Engineer: The target is a type II toxin-antitoxin system death-on-curing family toxin from Serratia.
Target sequence: MIFLTAEDIAEFNAEIVPHGRQDGSKVEAVANRVLNAYHYENVTDVYRLAALYLIAISHGHIFLDGNKRTAFQSMALFLGINGIALREDAELG
Starting binder: QSLREMLDIDALGERQGLSEEHLDRFVEVFADKFVAIAARQPDPNEIVRQAYENSLAEILAEAAAEN

Folding the sequences together gives this model.
């Protein structure tokens, strides 16, 4: 299982909100929250871990702006680095 | 509609006239449905599509009932 770093998460937000502020310790806490779920809470399902990134980032008040967009992009990246590729530009109609 | 367009939550709120409170609930509902659908759907793109559509329908119904 490959996890996102705080830097990975923060880079998505920086792309969405240029010049936005971010709290590095809150971003680190999210990265650790998911690691703790995996190692200590026995959350080992890749989709459950992806959903945890989504909720923790979107509701954690980590960034001044773009929390929900950052959360969805982080979920998608986590799936992708663990072998579950979403077709972001694909025909979903 | 592409997956990228579906996951642009801010654009969704603008198009549908949803409040930040409704968008917060959308994320919560989406997370629950995403996990539930993943248990029985092997295609990750379908998991996301179904979670999105079902969550949006639920939130729009809630917003309509509030009027």
């Amino acid at each position: 299982m490959i996890f996102l770093t705080a830097e990975d998460i923060a880079e998505f937000n920086a792309e969405i909100v240029p010049h936005g502020r971010q709290d590095g310790s809150k971003v680190e806490a999210v990265a650790n929250r998911v690691l703790n779920a995996y190692h200590y809470e026995n959350v080992t399902d890749v989709y459950r871990l992806a959903a945890l990134y989504l909720i923790a980032i979107s509701h954690g008040h980590i960034f001044l702006d773009g929390n929900k967009r950052t959360a969805f992009q982080s979920m998608a990246l986590f799936l992708g680095i663990n072998g579950i590729a979403l077709r972001e530009d694909a025909e979903l109609g | 509609q592409s997956l990228r367009e579906m996951l642009d939550i801010d654009a969704l709120g603008e198009r549908q006239g949803l409040s930040e409170e409704h968008l917060d609930r959308f994320v919560e509902v989406f997370a629950d449905k995403f996990v539930a659908i993943a248990a029985r759907q092997p295609d990750p793109n379908e998991i996301v599509r179904q979670a999105y559509e079902n969550s949006l329908a639920e939130i729009l119904a809630e917003a309509a009932a509030e009027n």

Analyst: Every structure here is a model, and every verdict on binding is a prediction read from its modelled interface, not a measurement.

Engineer: Take Leu3Ile/Asp24Tyr/Val27Ile first. Leu3, in helix 1, packs against the target's Leu86, Arg87 and Leu92. In helix 3, Asp24 lies against His59 and forms a salt bridge with Lys68, while Val27 packs on Leu54, His59, Lys68 and Phe72. If this mutant were built, would it be predicted to beat the template?

Analyst: Most likely, yes; it is predicted to bind better, and all three substitutions carry forward. Ile3 keeps Leu86 and Arg87 but no longer reaches Leu92. Tyr24 gives up the salt bridge yet still covers His59 and Lys68. Ile27 holds all of Val27's contacts and adds Ser58. A slightly larger greasy side chain at 27 may help, but the three changes came together, so none can claim the gain.

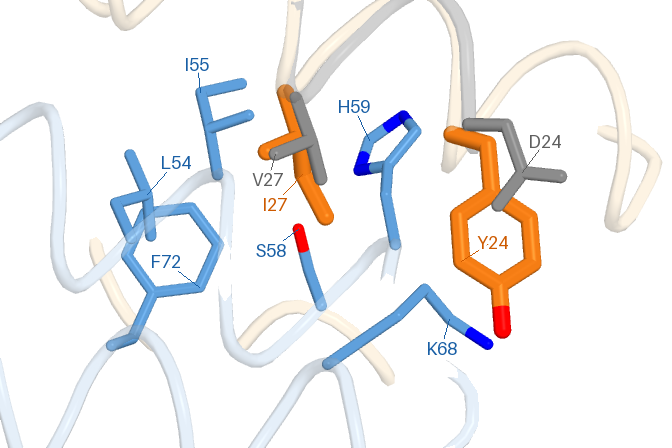
Close-up of Val27Ile and Asp24Tyr beside the target's Leu54, Ile55, Ser58, His59, Lys68 and Phe72, with old side chains gray, new ones orange and target residues blue. These views use one predicted model apiece and draw its polar contacts as dashes; the discussion ignores those that don't recur across predictions.

Engineer: Now Ala38Lys on that new template. Ala38 sits further along helix 3, against the target's Tyr47. Does the substitution leave the predicted affinity intact?

Analyst: No, affinity is predicted to drop, so Ala38 stays. Lys38 still packs on Tyr47 and even gains a salt bridge with the target's Asp45. Those contacts look favorable and don't explain the loss.

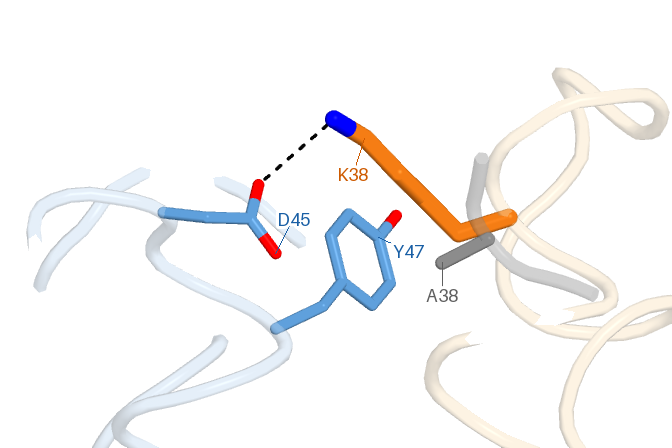
Close-up of Ala38Lys with the target's Asp45 and Tyr47.

Engineer: Next, Ile9Glu/Phe34Tyr. Ile9, in helix 2, packs on the target's Lys68, Arg69 and Phe72; Phe34, in helix 3, packs on Tyr47 and Met75. Going by the predictions, is this mutant worth synthesizing?

Analyst: No, it is expected to bind far worse, and the template is unchanged. The model can't settle either new side chain at the interface. Both substitutions put polar groups where greasy side chains had packed, which may be the trouble, though the pair can't be separated.

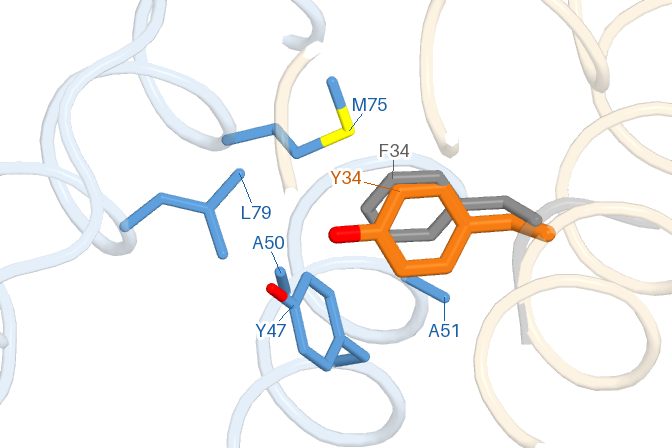
Close-up of Phe34Tyr, with the variant laid onto the earlier design's pose, near the target's Tyr47, Ala50, Ala51, Met75 and Leu79.

Engineer: What about Arg40Thr/Ile47Val? Arg40, in helix 3, makes no lasting contact with the target. Ile47, in helix 4, packs on the target's Tyr47. Is the mutant predicted to be a poorer binder than the template?

Analyst: No, it is predicted to be an equivalent binder, so neither substitution is adopted. Thr40 is as idle as Arg40 was, and Val47 still rests on the target's Tyr47. Ile and Val are both greasy and close in size, which probably explains the tie.

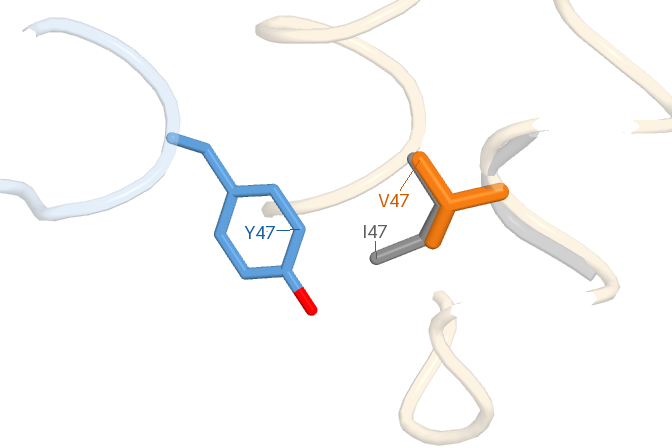
Close-up of Ile47Val with the target's Tyr47.

Engineer: Consider Ile27Glu/Phe30Tyr, both in helix 3. Ile27 packs on the target's Leu54, Ser58, His59, Lys68 and Phe72; Phe30 packs on Leu54, Phe72 and Met75. How does the mutant compare with the template?

Analyst: It is predicted to underperform, and the template stands. Glu27 forms hydrogen bonds with Ser58 and His59 but loses its packing on Leu54. Tyr30 keeps all of Phe30's contacts. Nearby, the binder's Glu28 loses its hydrogen bond to His59. A charged side chain in a largely greasy spot is a plausible cause, but Tyr30 can't be cleared.

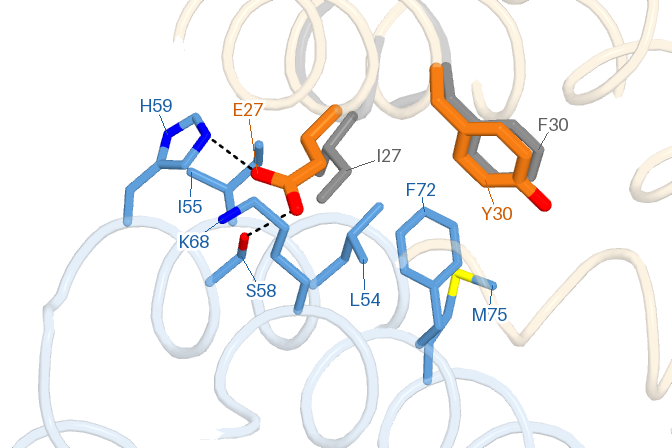
Close-up of Ile27Glu and Phe30Tyr with the target's Leu54, Ile55, Ser58, His59, Lys68, Phe72 and Met75.

Engineer: Staying in helix 3, try Leu23Asp/Tyr24Ile/Ala31Val. Leu23 packs on the target's Lys68, Tyr24 on His59 and Lys68, and Ala31 on Ile55. Which way does the predicted affinity move?

Analyst: Downward, and by a lot, according to the prediction; none of the three is kept. Asp23 still touches Lys68, but Ile24 reaches only His59. Val31 adds Leu54 to Ile55, while the binder's Ile27 loses Leu54. Perhaps Ile24 is too short to replace the broad aromatic Tyr, but the trio hides which change does the harm.

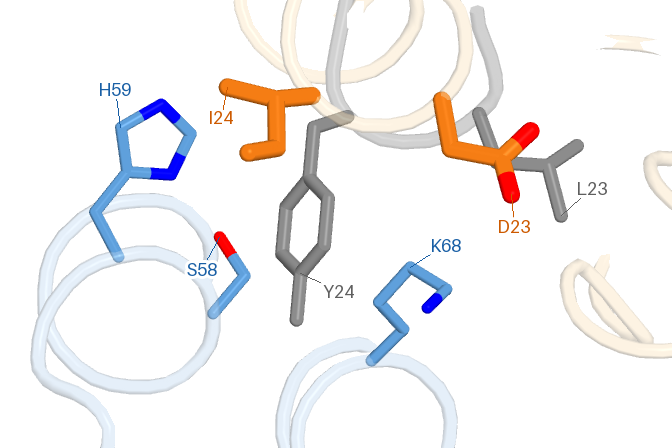
Close-up of Tyr24Ile and Leu23Asp with the target's Ser58, His59 and Lys68.

Engineer: Now Phe34Leu alone. Phe34 packs on the target's Tyr47 and Met75. Would this mutant be predicted to beat the template?

Analyst: Probably not; the two are predicted to be even, so Phe34 remains. Leu34 keeps Tyr47 and lets go of Met75. Since Leu is also greasy, the position seems to tolerate the loss of the aromatic ring.

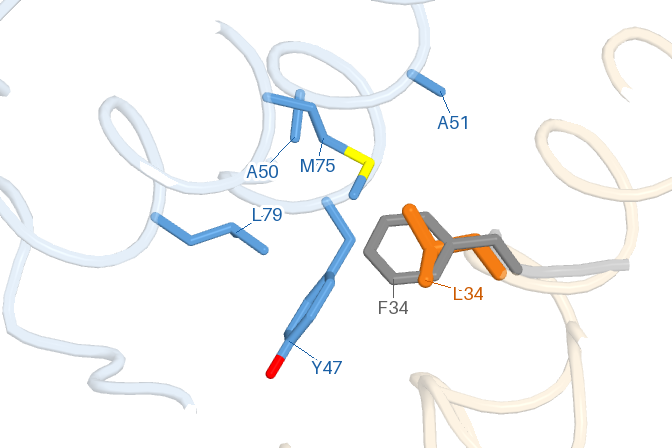
Close-up of Phe34Leu with the target's Tyr47, Ala50, Ala51, Met75 and Leu79.

Engineer: And Leu7Arg/Phe26Tyr/Ile47Glu? Leu7, in helix 1, packs on the target's Phe72. Phe26, in helix 3, only grazes Phe72, and Ile47 packs on the target's Tyr47. Does the predicted affinity survive?

Analyst: No, it is predicted to fall sharply, and the template holds. None of the three new side chains gets a trustworthy placement. Two of them put charge where a greasy residue had packed on an aromatic one, a likely but unproven cause within this group.

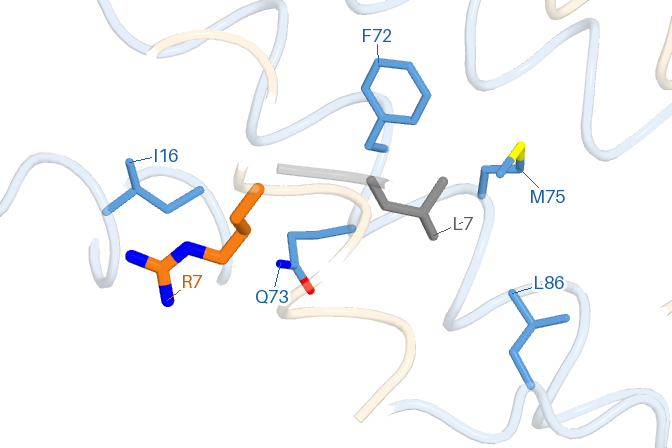
Close-up of Leu7Arg, with the variant laid onto the earlier design's pose, near the target's Ile16, Phe72, Gln73, Met75 and Leu86.

Engineer: Phe30Met comes alone. Phe30 touches the target's Leu54, Phe72 and Met75. Do the predictions make it worth synthesizing?

Analyst: No, it is predicted to bind far worse, so Phe30 stays. Met30 keeps only Phe72. Met is greasy too, so greasiness alone seems insufficient here; the broad, rigid aromatic ring is probably what spans all three target residues.

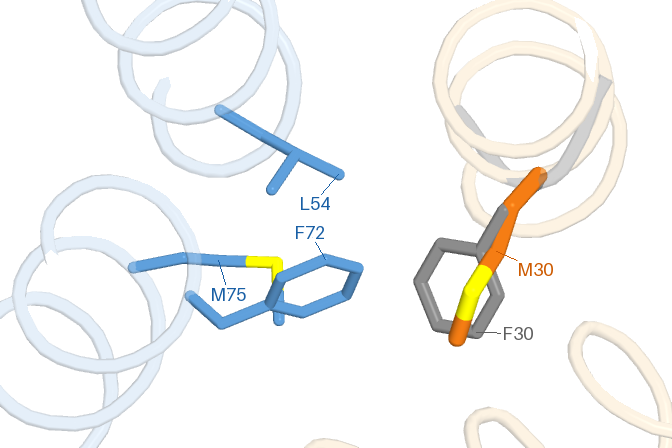
Close-up of Phe30Met with the target's Leu54, Phe72 and Met75.

Engineer: Back to helix 4 with Ile47Arg, where Ile47 packs on the target's Tyr47. Is this predicted to be a poorer binder than the template?

Analyst: Yes, a poorer binder by prediction, and Ile47 is retained. Arg47 still packs on the target's Tyr47, and the binder's Asp43 even gains a salt bridge with the target's Arg87. The likeliest objection is a charged side chain replacing a greasy one, with the new salt bridge not making up for it.

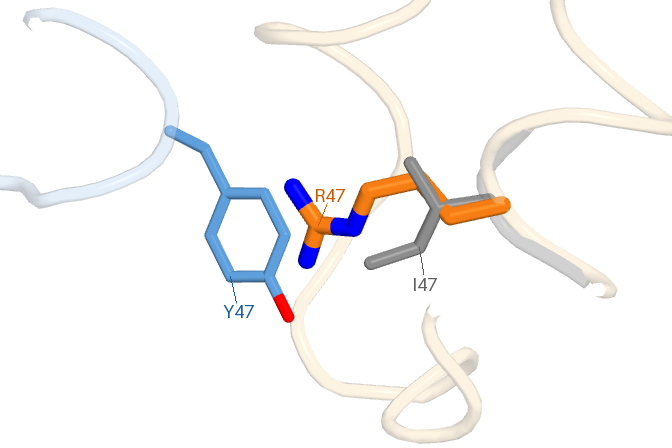
Close-up of Ile47Arg with the target's Tyr47.

Engineer: Now the start of the chain: Gln1Met. Gln1 lies in a loop and has no steady contact with the target. How does the mutant compare?

Analyst: It is predicted to outperform the template, and Met1 joins it. The residue's backbone now hydrogen-bonds to the target's Glu91 and to the backbone of Leu92. The binder's Glu5 also ends up near the like-charged Glu91, a possible small cost. Because the new bonds come from the backbone, they don't show why a Met side chain should be the better one.

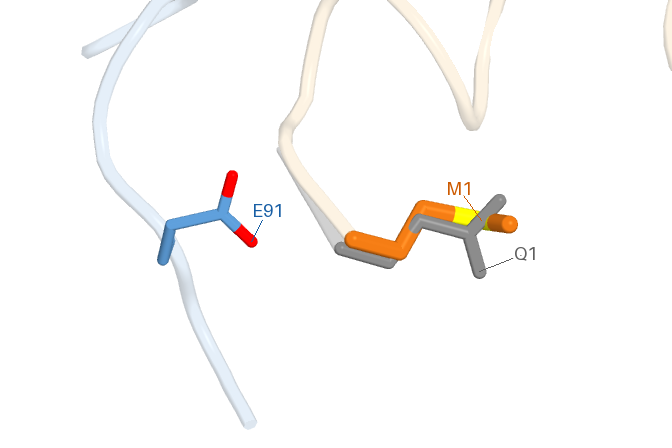
Close-up of Gln1Met with the target's Glu91.

Engineer: With Met1 in place, try Ile27Phe/Ala31Val/Arg49Met. Ile27 packs on the target's Leu54, Ser58, His59, Lys68 and Phe72, Ala31 on Ile55, and Arg49, in helix 4, on Leu92. Which direction does the predicted affinity take?

Analyst: Steeply downward, by prediction; the template is untouched. Phe27 loses Lys68, Val31 adds Leu54, and Met49 has no steady contact. The binder's Ile9 and Asp10 also lose Arg69, and Leu23 loses Lys68. Bulkier side chains in helix 3 may crowd this face, but Arg49Met could share the blame.

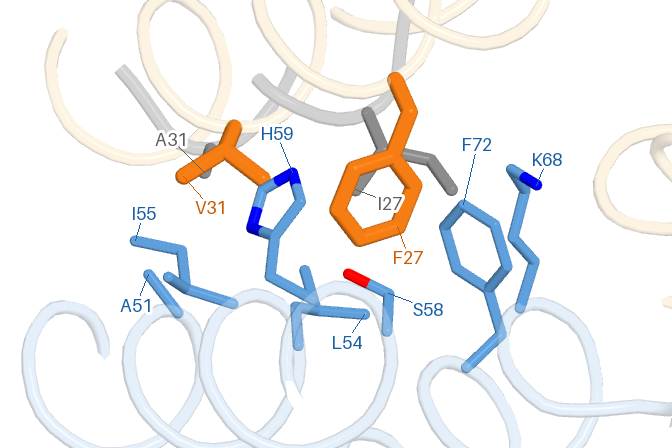
Close-up of Ile27Phe and Ala31Val with the target's Ala51, Leu54, Ile55, Ser58, His59, Lys68 and Phe72.

Engineer: Ile3Tyr is next. In this template Ile3 packs on the target's Leu86, Arg87, Glu88 and Leu92, and its backbone bonds to that of Glu88. Would Tyr be predicted to beat it?

Analyst: Probably not; it is predicted to fall well short, so Ile3 remains. Tyr3 gains Ala76 but loses Arg87, Leu92 and the backbone bond. Neighboring Met1 and Arg4 each lose a backbone hydrogen bond too. Tyr is probably too large to sit as Ile does.

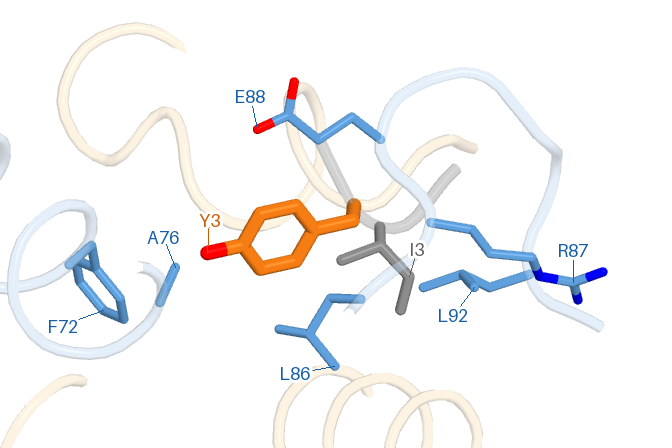
Close-up of Ile3Tyr with the target's Phe72, Ala76, Leu86, Arg87, Glu88 and Leu92.

Engineer: Phe30Ser/Ala38Trp, both in helix 3, then. Phe30 spans the target's Leu54, Phe72 and Met75; Ala38 packs on Tyr47. Is the predicted affinity left intact?

Analyst: No, a large drop is predicted, and both original residues stay. Neither new side chain can be placed reliably. Ser is small and polar, and since Met alone at 30 was already predicted far worse, losing Phe30 could account for much of this. Trp38's share is unknown.

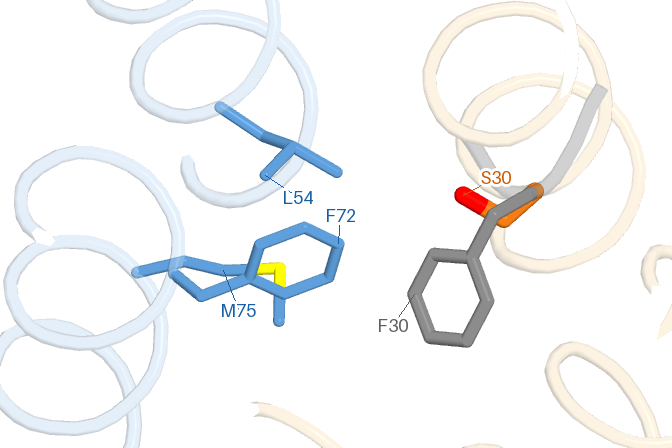
Close-up of Phe30Ser with the target's Leu54, Phe72 and Met75.

Engineer: How about Ile3Arg/Phe26Leu/Val35Gly? Ile3 has the contacts just described, Phe26 skims the target's Phe72, and Val35, in helix 3, packs on Arg48. Is it worth synthesizing, going by the predictions?

Analyst: No, it is predicted to bind far worse, and nothing changes in the template. Arg3 forms a salt bridge with Glu88 but loses Leu86 and Leu92. Leu26 has no steady contact, and Gly35 hardly meets Arg48. Met1 loses both its backbone hydrogen bonds. The salt bridge evidently doesn't offset the damage, whose source can't be narrowed to one substitution.

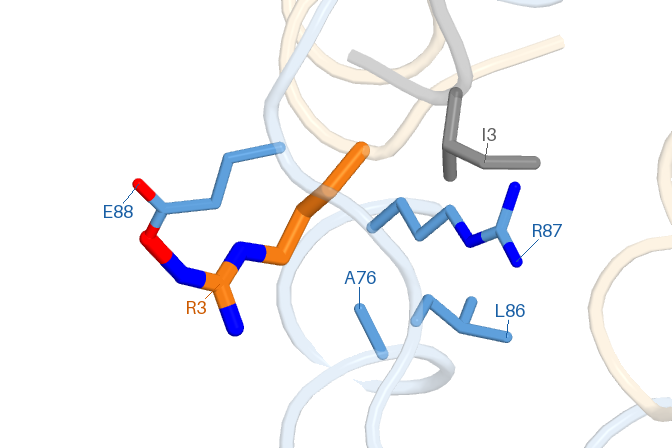
Close-up of Ile3Arg, with the old binder laid onto the new pose, near the target's Ala76, Leu86, Arg87 and Glu88.

Engineer: Ile27Ala by itself now. Ile27 packs on the target's Leu54, Ser58, His59, Lys68 and Phe72. Is the mutant predicted to be a poorer binder?

Analyst: Yes, a poorer one is predicted, so Ile27 stays. Ala27 keeps only Phe72, though the binder's Phe26 now packs there as well. The simplest reading is size: Ala is probably too small to reach the rest.

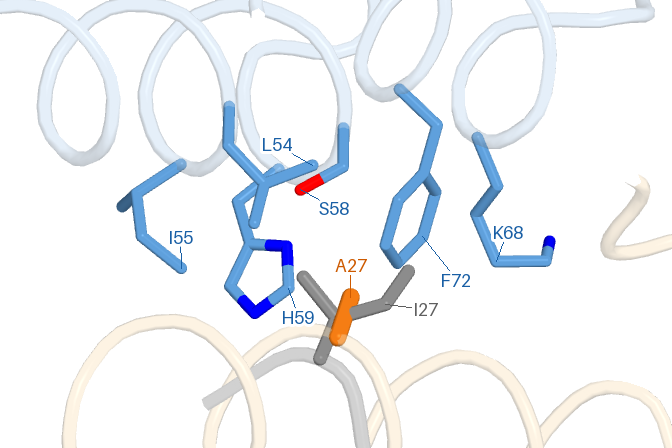
Close-up of Ile27Ala with the target's Leu54, Ile55, Ser58, His59, Lys68 and Phe72.

Engineer: Next, Ser2Thr/Phe34Leu. Ser2, in the leading loop, packs on the target's Asp89; Phe34 packs on Tyr47 and Met75. How does this pair fare?

Analyst: It is predicted to outperform the template, and both substitutions are adopted. Thr2 reaches Ala90 and Glu91 as well as Asp89, while Leu34 keeps only Tyr47. Phe34Leu was predicted neutral alone, before Met1 arrived, so the extra bulk of Thr2 may supply the gain. Ser2Thr wasn't tried alone, so that remains a guess.

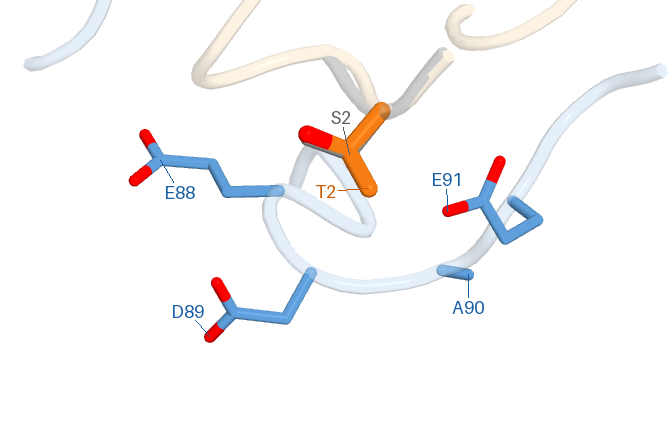
Close-up of Ser2Thr with the target's Glu88, Asp89, Ala90 and Glu91.

Engineer: On that template, Ile9Val/Glu28Asp/Val48Leu. Ile9 packs on the target's Lys68, Arg69 and Phe72. Glu28, in helix 3, packs on and hydrogen-bonds to His59, and Val48, in helix 4, packs on Leu86. Where does the predicted affinity go?

Analyst: Downward, with a large loss predicted, so all three are dropped. Val9 loses Arg69, Asp28 keeps the hydrogen bond but not the packing, and Leu48 still packs on Leu86. Shorter side chains at 9 and 28 may reach less well, but these modest contact changes don't fully explain so large a fall.

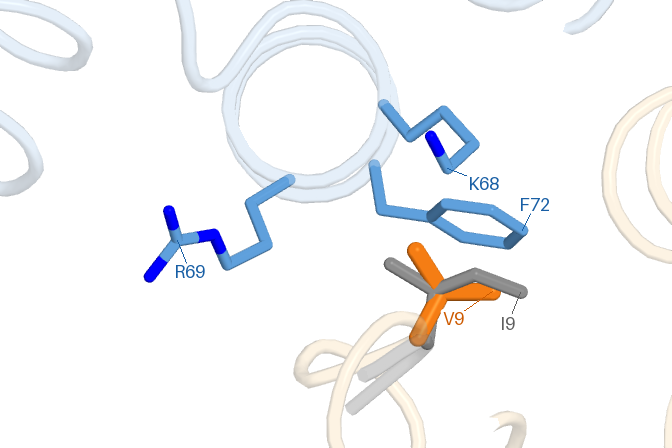
Close-up of Ile9Val with the target's Lys68, Arg69 and Phe72.

Engineer: Which design is best overall, then?

Analyst: The template carrying Gln1Met/Ser2Thr/Leu3Ile/Asp24Tyr/Val27Ile/Phe34Leu. It is predicted to bind far better than the starting design.
Final binder: MTIREMLDIDALGERQGLSEEHLYRFIEVFADKLVAIAARQPDPNEIVRQAYENSLAEILAEAAAEN

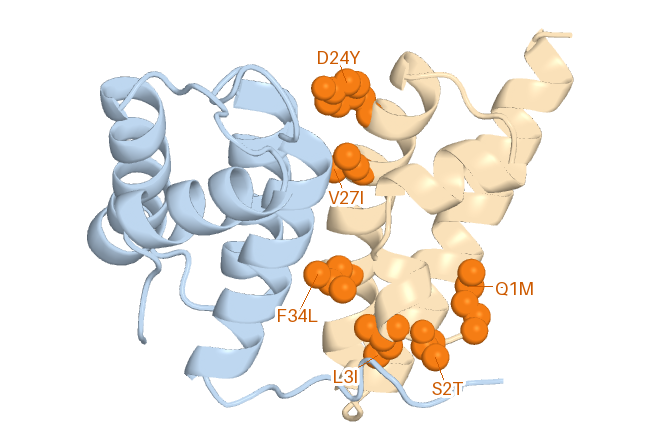
The whole final complex, with the target pale blue, the binder pale orange, and the side chains that differ from the start shown as orange spheres.

Engineer: What does this target want from a binder?

Analyst: The predictions favor a greasy core from helix 3. Position 30 wants Phe, which spans the target's Leu54, Phe72 and Met75; even Met is predicted to be far worse. Position 27 wants a mid-sized greasy residue such as Ile. Ala falls short alone, and Glu and Phe appear only in losing combinations. Position 34 accepts Phe or Leu, while Tyr was seen only in a failed pair.

Around that core, Ile suits position 3, against Leu86 and its neighbors; Tyr there is predicted to cost a great deal. Position 47 accepts Ile, and apparently Val, against the target's Tyr47, but not Arg. Position 38 is best left as Ala, since Lys loses. Tyr24 belongs to a winning trio, so its own worth is likely but unproven.

At the chain's start, Met1 is favored on its own, and Thr2 looks helpful beside the target's Asp89, Ala90 and Glu91. Leu7, Ile9, Leu23 and Glu28 were changed only within losing groups, so keeping them is the cautious choice.

Above all, the predictions favor not trading greasy contacts for charge. Lys38 and Arg47 each came with a new salt bridge, and both mutants were still predicted to be worse.